Side-chain fit in a nanobody designed against an archaeal SUI1 homolog

The surface that the binder covered was a patch of loops and adjoining helices on the archaeal protein translation factor SUI1 homolog, with hydrophobic side chains lying next to polar and acidic ones. The binder was a nanobody of 116 residues. All structures and binding effects described here were computed, and none was measured.

Target sequence: MKDDDICPTCSFPKELCICDSLSADEQQILIYNSRRKWGRVVTVISFVGNFEVNLKNILTKAKKKCASGGTVRNNEVELQGDHRFKMKKFLIDLGFPEENILIQA

Starting nanobody: QVQLVESGGGLVQPRGSLRLSCAASGFTSDIKSMSWYRQAPGKEREMVSTIYIQLDILNYSDSVKGRFTISRDNAKNTVYLHMNSLKPEDTAVYYCNARTKYGRPWGQGTQVTVSS

Modelled complex:
């Protein structure tokens, strides 16, 4: 069976797939670096949209995953250092669609 | 290897309430998130609400925020959509969807009709 005959999202044959009828998700998770004093870099994780989330719980898991310090600031999770890709994988493992997770510079 | 069955749809008057259920069976430990979508005639299927199981993160579309609540019964592998303050524009077939590492199985849908 050819790969182009199977929908990569739902794993159904394309003639049975309804993914084209789905609207885009309104929710985004932004992961970006921000510069701080003395050239230090932090990774910022921002939940955009109508999320109900305990940011301290996210921070606790993120700090352990990245072996770094961090804080919740301005309704965002901040981690010391550049952990953008590690955090994307962490969010995918929690069940967020990869297409909703945007890494920015 | 995950099967989803929705129930609880029906006919309701405006400003009324309904509670939808989505029962999951099979390899339910593989489920990472569960979502409600809806599709009205002639429209694209749209996300309504999602629950991310591991950290109990909830998400709602703008159109249902403050009126609908998603919840989960840990013991029964069942997710609920509690719909309040229903409007005629909420009329749609409501679908349950799960995200697993093996795919995104769908239920067959349950009709919700809000009379005018």
């Amino acid at each position: 069976m050819k790969d182009d005959d199977i929908c990569p999202t739902c794993s159904f044959p394309k003639e049975l797939c309804i993914c084209d009828s789905l609207s885009a998700d309104e929710q985004q998770i932004l992961i970006y670096n921000s510069r701080r004093k003395w050239g230090r870099v932090v990774t910022v994780i921002s939940f955009v949209g109508n999320f109900e989330v305990n940011l301290k719980n996210i921070l606790t898991k993120a700090k352990k995953k990245c072996a770094s310090g961090g804080t919740v600031r301005n309704n965002e999770v901040e981690l010391q250092g550049d952990h953008r890709f590690k955090m994307k994988k962490f969010l995918i493992d929690l069940g967020f669609p990869e297409e909703n997770i945007l890494i920015q510079a | 290897q995950v099967q989803l069955v929705e129930s609880g749809g029906g006919l309701v008057q405006p400003r009324g309430s309904l509670r939808l259920s989505c029962a999951a069976s099979g390899f339910t430990s593989d489920i990472k998130s569960m979502s409600w979508y809806r599709q009205a005639p002639g429209k694209e299927r749209e996300m309504v609400s999602t629950i991310y199981i591991q950290l109990d993160i909830l998400n709602y579309s703008d159109s249902v925020k403050g009126r609908f609540t998603i919840s989960r019964d840990n013991a029964k592998n069942t997710v609920y959509l509690h719909m309040n303050s229903l409007k005629p524009e909420d009329t749609a077939v409501y679908y349950c969807n799960a995200r697993t590492k093996y795919g995104r199985p769908w239920g067959q849908g349950t009709q919700v009709t809000v009379s005018s």

Residues are numbered sequentially along each chain, not by an antibody scheme. In the starting model, the binder's CDR2 lay across target Phe51, Val53, Ile58, Leu94 and Phe96, while its Leu58 and Tyr60 formed backbone hydrogen bonds with target Glu52 and Asn50. CDR1 and CDR3 both reached target Gly95, and framework residues touched target Leu22. Each step mutated the current lead, the best design up to that point, and was compared with it.

The first step combined Y52L and L55P in CDR2, and predicted binding deteriorated sharply. The binder's Tyr52 had rested on target Gly95 and Phe96, and its Leu55 on target Lys61 and Leu94. The variant could not be placed reliably on the target. Leucine lacks a flat ring, and proline restricts the backbone, so either mutation could have been responsible.

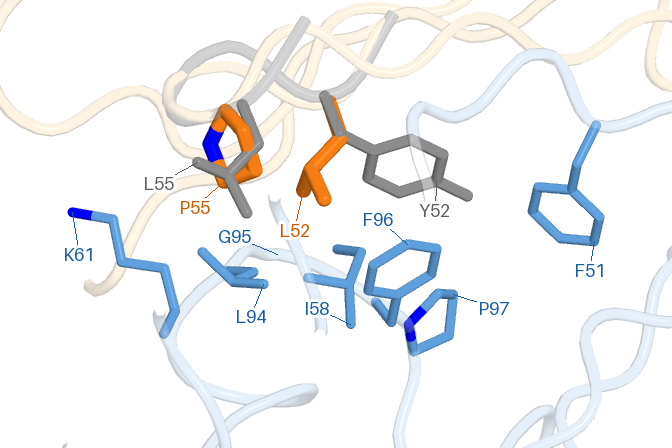
Y52L and L55P laid onto the earlier pose near target Lys61, Leu94, Gly95 and Phe96, with old side chains in gray, new ones in orange and target residues in blue. Only one of the repeated predictions is pictured each time, with dashes for its possible hydrogen bonds; the description keeps to bonds found in a majority of the models.

The I57L variant was assessed next, and its predicted binding was far weaker than that of the current lead. Ile57, in the binder's CDR2, had packed against target Val53, Ile58 and Phe96, but with leucine no dependable pose emerged. The two residues are isomers that branch at different carbons, which suggested that this hydrophobic site was sensitive to shape.

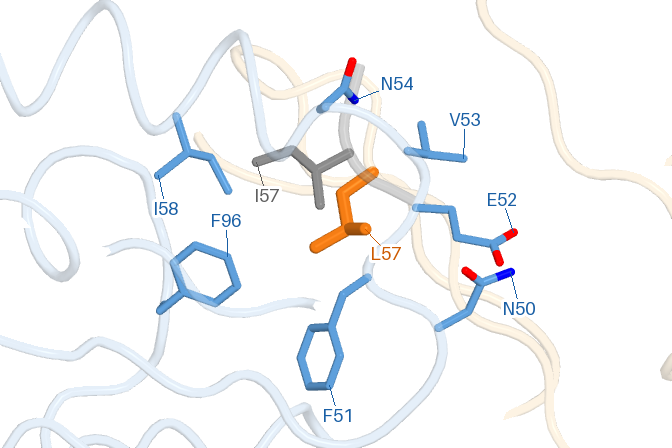
I57L beside target Val53, Ile58 and Phe96.

For Y52H with Y102F, the prediction was much worse. The binder's Tyr102, in CDR3, had made no steady contact with the target, whereas its Tyr52 had covered target Gly95 and Phe96. The variant's placement was uncertain. Histidine's smaller, more polar ring was the likelier cause, although the two mutations were not separated.

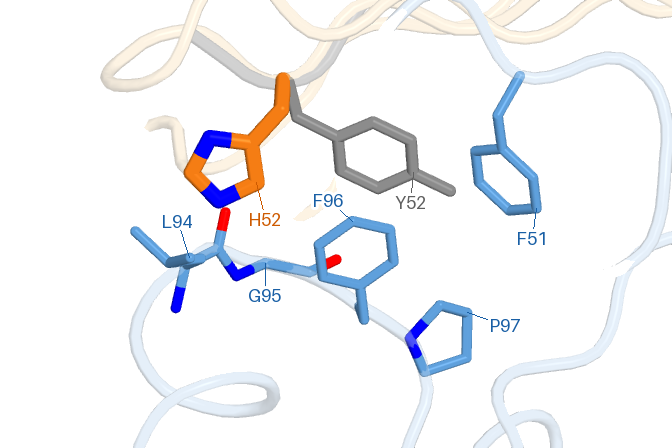
Y52H laid onto the earlier pose, next to target Gly95, Phe96 and Pro97.

After N59I in CDR2, modelled binding fell a long way. Isoleucine touched target Gln27 and Phe51, just as asparagine had, and the binder's Ile57 even gained a contact with Phe51. These contacts did not explain the loss. A branched hydrophobic group may simply have been a poor neighbour for the glutamine's polar amide.

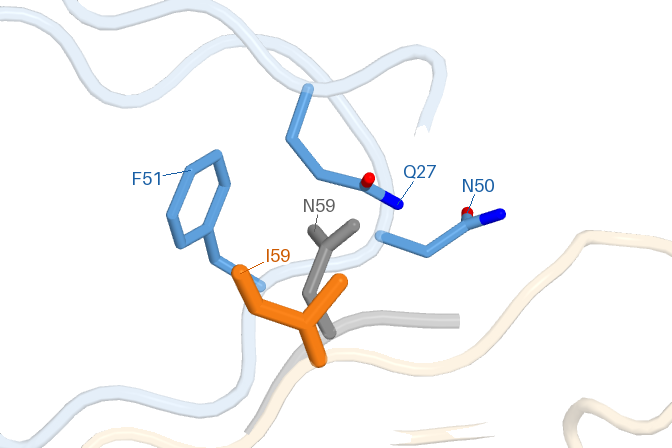
N59I beside target Gln27 and Phe51.

The variant carrying K32L and I57V had stronger predicted binding than the current lead. In the binder's CDR1, Lys32 had touched only target Gly95, while Leu32 also reached Leu94. The binder's Val57 kept target Val53 and Phe96 and exchanged Ile58 for Phe51. Nearby, its Tyr52 gained target Pro97, its Leu55 gained Phe96, and its Gln54 backbone formed a hydrogen bond to Lys61. Replacing a charge beside a hydrophobic patch and trimming a packed side chain may both have helped the loops settle, but neither could be credited alone. Both mutations were carried forward.

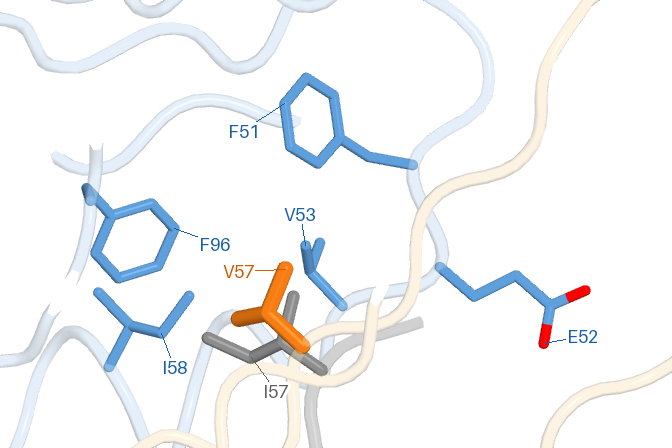
I57V among target Phe51, Val53, Ile58 and Phe96.

For R104E in CDR3, the computed verdict was better binding. The binder's Arg104 had packed against target Thr9 and shared a backbone hydrogen bond with it, whereas glutamate made no lasting contact with the target. The contacts did not account for the gain, though they suggested that holding Thr9 was dispensable. Glu104 became part of the current lead.

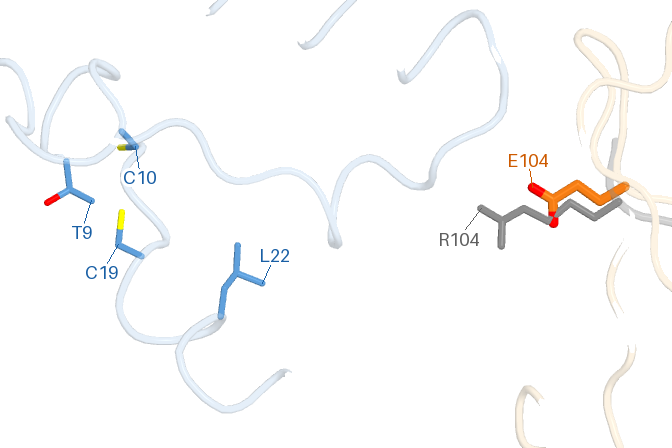
R104E with target Thr9, Cys10, Cys19 and Leu22.

Following Y52R and V57A together, predicted binding dropped steeply. The binder's Tyr52 had covered target Gly95, Phe96 and Pro97, and its Val57 had met Phe51, Val53 and Phe96. No trustworthy pose was found for the variant. Arginine brought a charge to a nonpolar surface and alanine removed packing volume, so either could have undermined the fit around target Phe96.

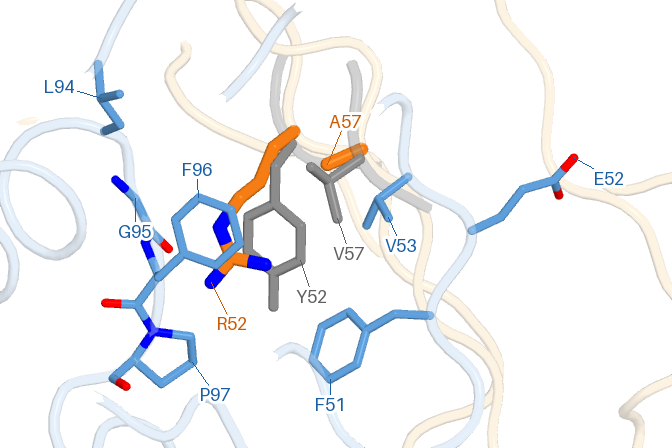
Y52R and V57A laid onto the earlier pose, near target Phe51, Val53, Gly95, Phe96 and Pro97.

The Q54V variant was predicted to bind more strongly than the current lead. Gln54, in the binder's CDR2, had touched target Leu94 and made a backbone hydrogen bond to Lys61. Valine gave up that bond and packed against both residues. Elsewhere, the binder's Val57 reached target Phe47 and its Lys65 hydrogen-bonded to target Asn50. Lysine has a long hydrocarbon stem beneath its charge, so Lys61 and Leu94 together plausibly suited a nonpolar partner. The mutation was kept.

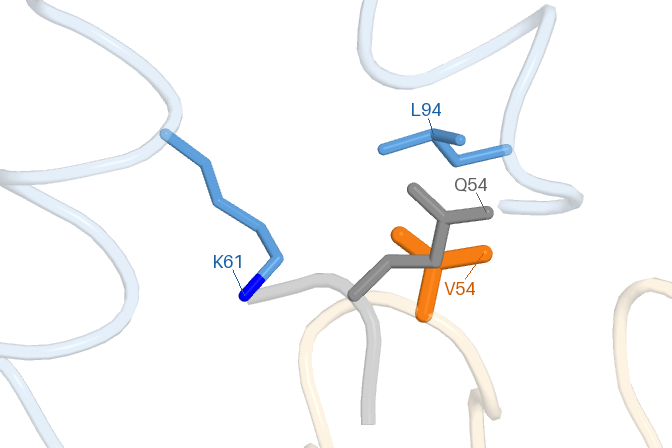
Q54V beside target Lys61 and Leu94.

For L55M, the prediction was worse. The binder's Leu55 had packed against target Lys61, Leu94 and Phe96, with a backbone hydrogen bond to Asn57. Methionine preserved all of this and added target Ile58 and Phe90, but the binder's Val57 lost target Phe47. The longer, more flexible side chain may have shifted the loop. Touching more residues did not amount to a better fit.

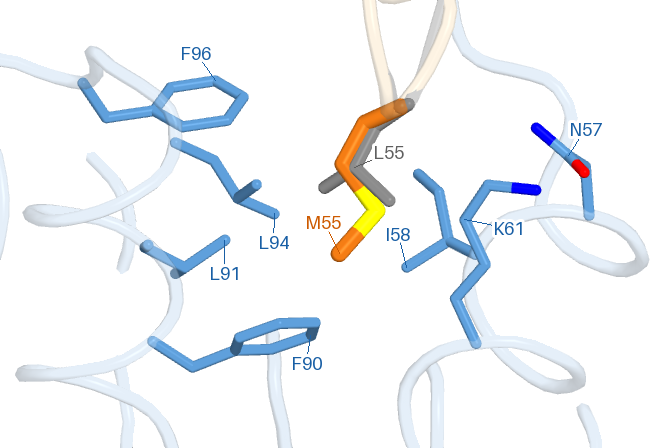
L55M among target Asn57, Ile58, Lys61, Phe90, Leu94 and Phe96.

Modelled binding deteriorated severely after V57F. The binder's valine had nestled among target Phe47, Phe51, Val53 and Phe96, and with phenylalanine the complex had no convincing arrangement. The ring was probably too large for the site. As with leucine earlier, being hydrophobic was not enough.

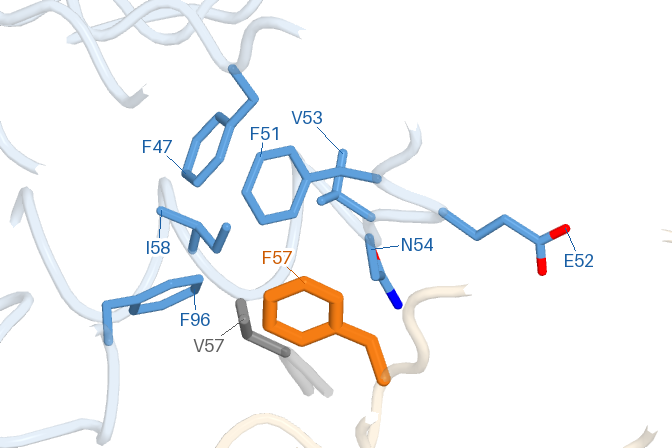
V57F among target Phe47, Phe51, Val53 and Phe96.

The L55I variant had far weaker predicted binding than the current lead. Isoleucine kept target Lys61, Leu94 and Phe96 and added Ile58, but the backbone hydrogen bond to target Asn57 disappeared. The binder's Tyr52 gained a hydrogen bond to target Gln27 while losing Pro97, its Val54 lost target Lys61, and its Val57 lost target Phe47. Branching next to the backbone apparently disturbed the seating of the whole loop.

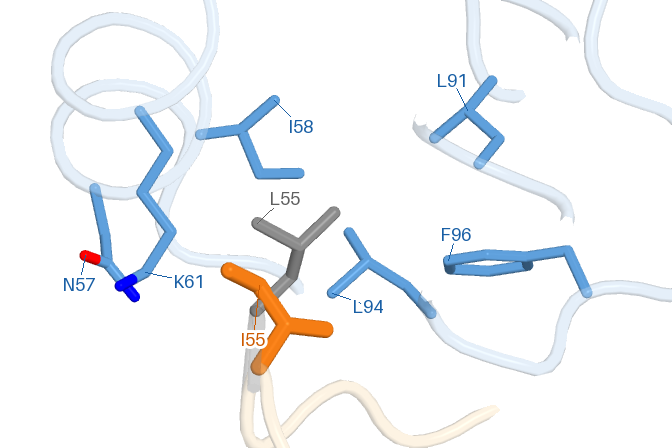
L55I near target Asn57, Ile58, Lys61, Leu94 and Phe96.

For Y52S, the computed result was much worse. The binder's tyrosine had spanned target Gly95, Phe96 and Pro97, and the serine variant could not be positioned with any certainty. This step changed position 52 alone, so it gave the clearest evidence that the large side chain mattered. Glycine leaves its backbone exposed, and an aromatic ring can lie against such a surface in a way that serine cannot.

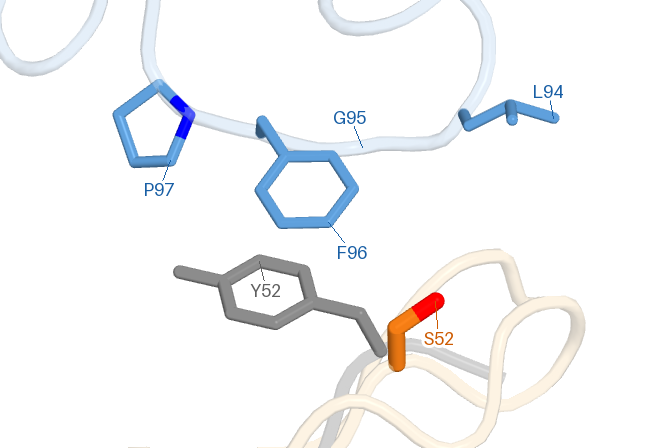
Y52S laid onto the earlier pose, beside target Gly95, Phe96 and Pro97.

With L55I and N59R together, predicted binding again declined heavily. In the current lead, the binder's Leu55 lay against target Lys61, Leu94 and Phe96, and its Asn59 hydrogen-bonded to target Gln27 and touched Phe51. No reliable pose remained to show new contacts. L55I had been very damaging by itself, so arginine evidently offered no rescue, and its own effect stayed unknown.

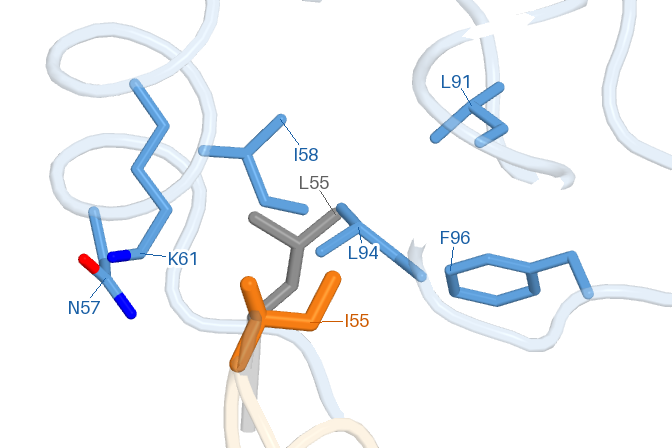
L55I with target Asn57, Lys61, Leu94 and Phe96.

The N59S variant was predicted to bind on par with the current lead. Serine kept the contact with target Phe51 but lost Gln27, hydrogen bond included, and the binder's Asp62 came close to the like-charged target Glu26. The bond to Gln27 therefore seemed inessential. Set beside N59I, this suggested that the position preferred a small polar residue. Asn59 was retained.

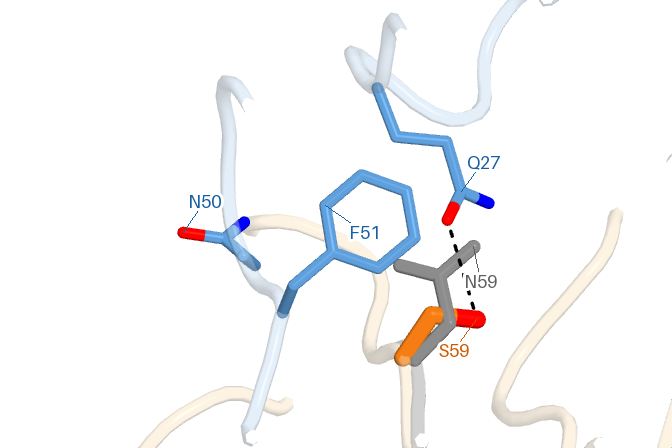
N59S near target Gln27 and Phe51.

For V54Y, the prediction was no real difference. Like valine, the binder's tyrosine packed against target Lys61 and Leu94, and it added a contact with Phe90 and a backbone hydrogen bond to Lys61. The position seemed to have room for nonpolar surfaces of quite different sizes, with no reward for the extra bulk. Val54 stayed.

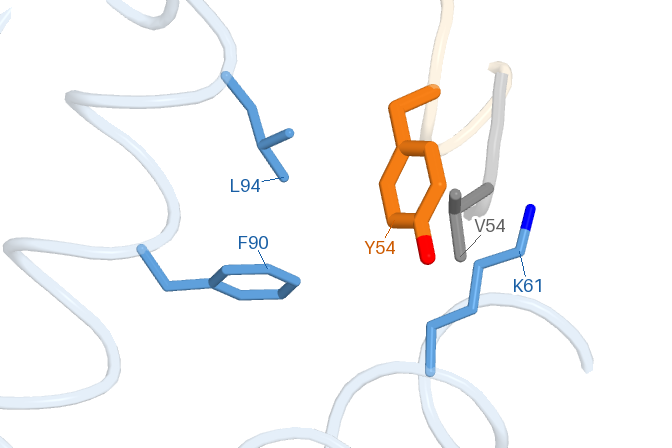
V54Y beside target Lys61, Phe90 and Leu94.

After L55Y with N59S, modelled binding deteriorated greatly. The binder's Leu55 had engaged target Asn57, Lys61, Leu94 and Phe96, and its Asn59 had engaged Gln27 and Phe51, but the variant yielded no credible pose. Since N59S alone had been neutral, suspicion fell on Tyr55, whose ring probably did not fit the space that leucine filled.

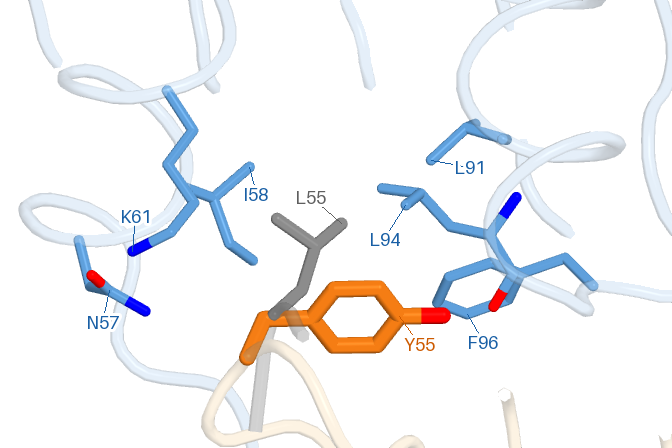
L55Y laid onto the earlier pose, among target Asn57, Ile58, Lys61, Leu94 and Phe96.

The best design overall carried K32L, Q54V, I57V and R104E. It was predicted to bind far better than the starting nanobody, and its interface was modelled with confidence.

Final nanobody: QVQLVESGGGLVQPRGSLRLSCAASGFTSDILSMSWYRQAPGKEREMVSTIYIVLDVLNYSDSVKGRFTISRDNAKNTVYLHMNSLKPEDTAVYYCNARTKYGEPWGQGTQVTVSS

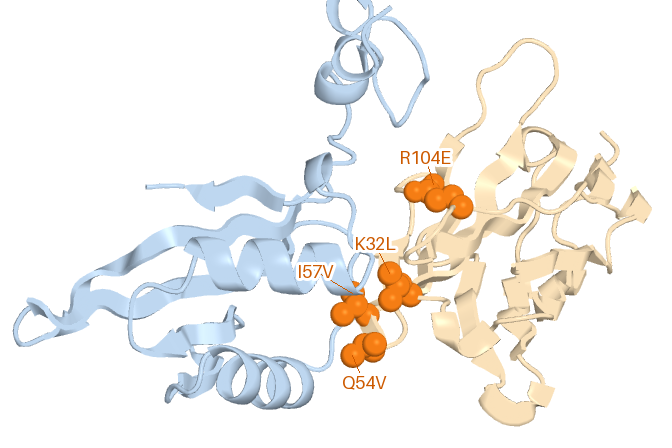
The final complex, with the target in pale blue, the binder in pale orange and side chains that differ from the start as orange spheres.

The predictions favored a closely fitted hydrophobic CDR2 around target Phe96. Binder positions 52, 55 and 57 carried that fit, and called for tyrosine over target Gly95 to Pro97, leucine against Lys61 and Leu94, and a compact, beta-branched residue beside Val53, with valine in the best design. Binder position 54 accepted valine or tyrosine, and position 59 asparagine or serine. The favored design also had leucine at 32, near target Leu94, and glutamate at 104, free of steady contact, and it preserved the backbone bonds from binder Leu58 and Tyr60 to target Glu52 and Asn50. The predictions argued against giving up the binder's Tyr52, against changing the length or branching of its Leu55, against leucine or phenylalanine at 57, and against isoleucine at 59.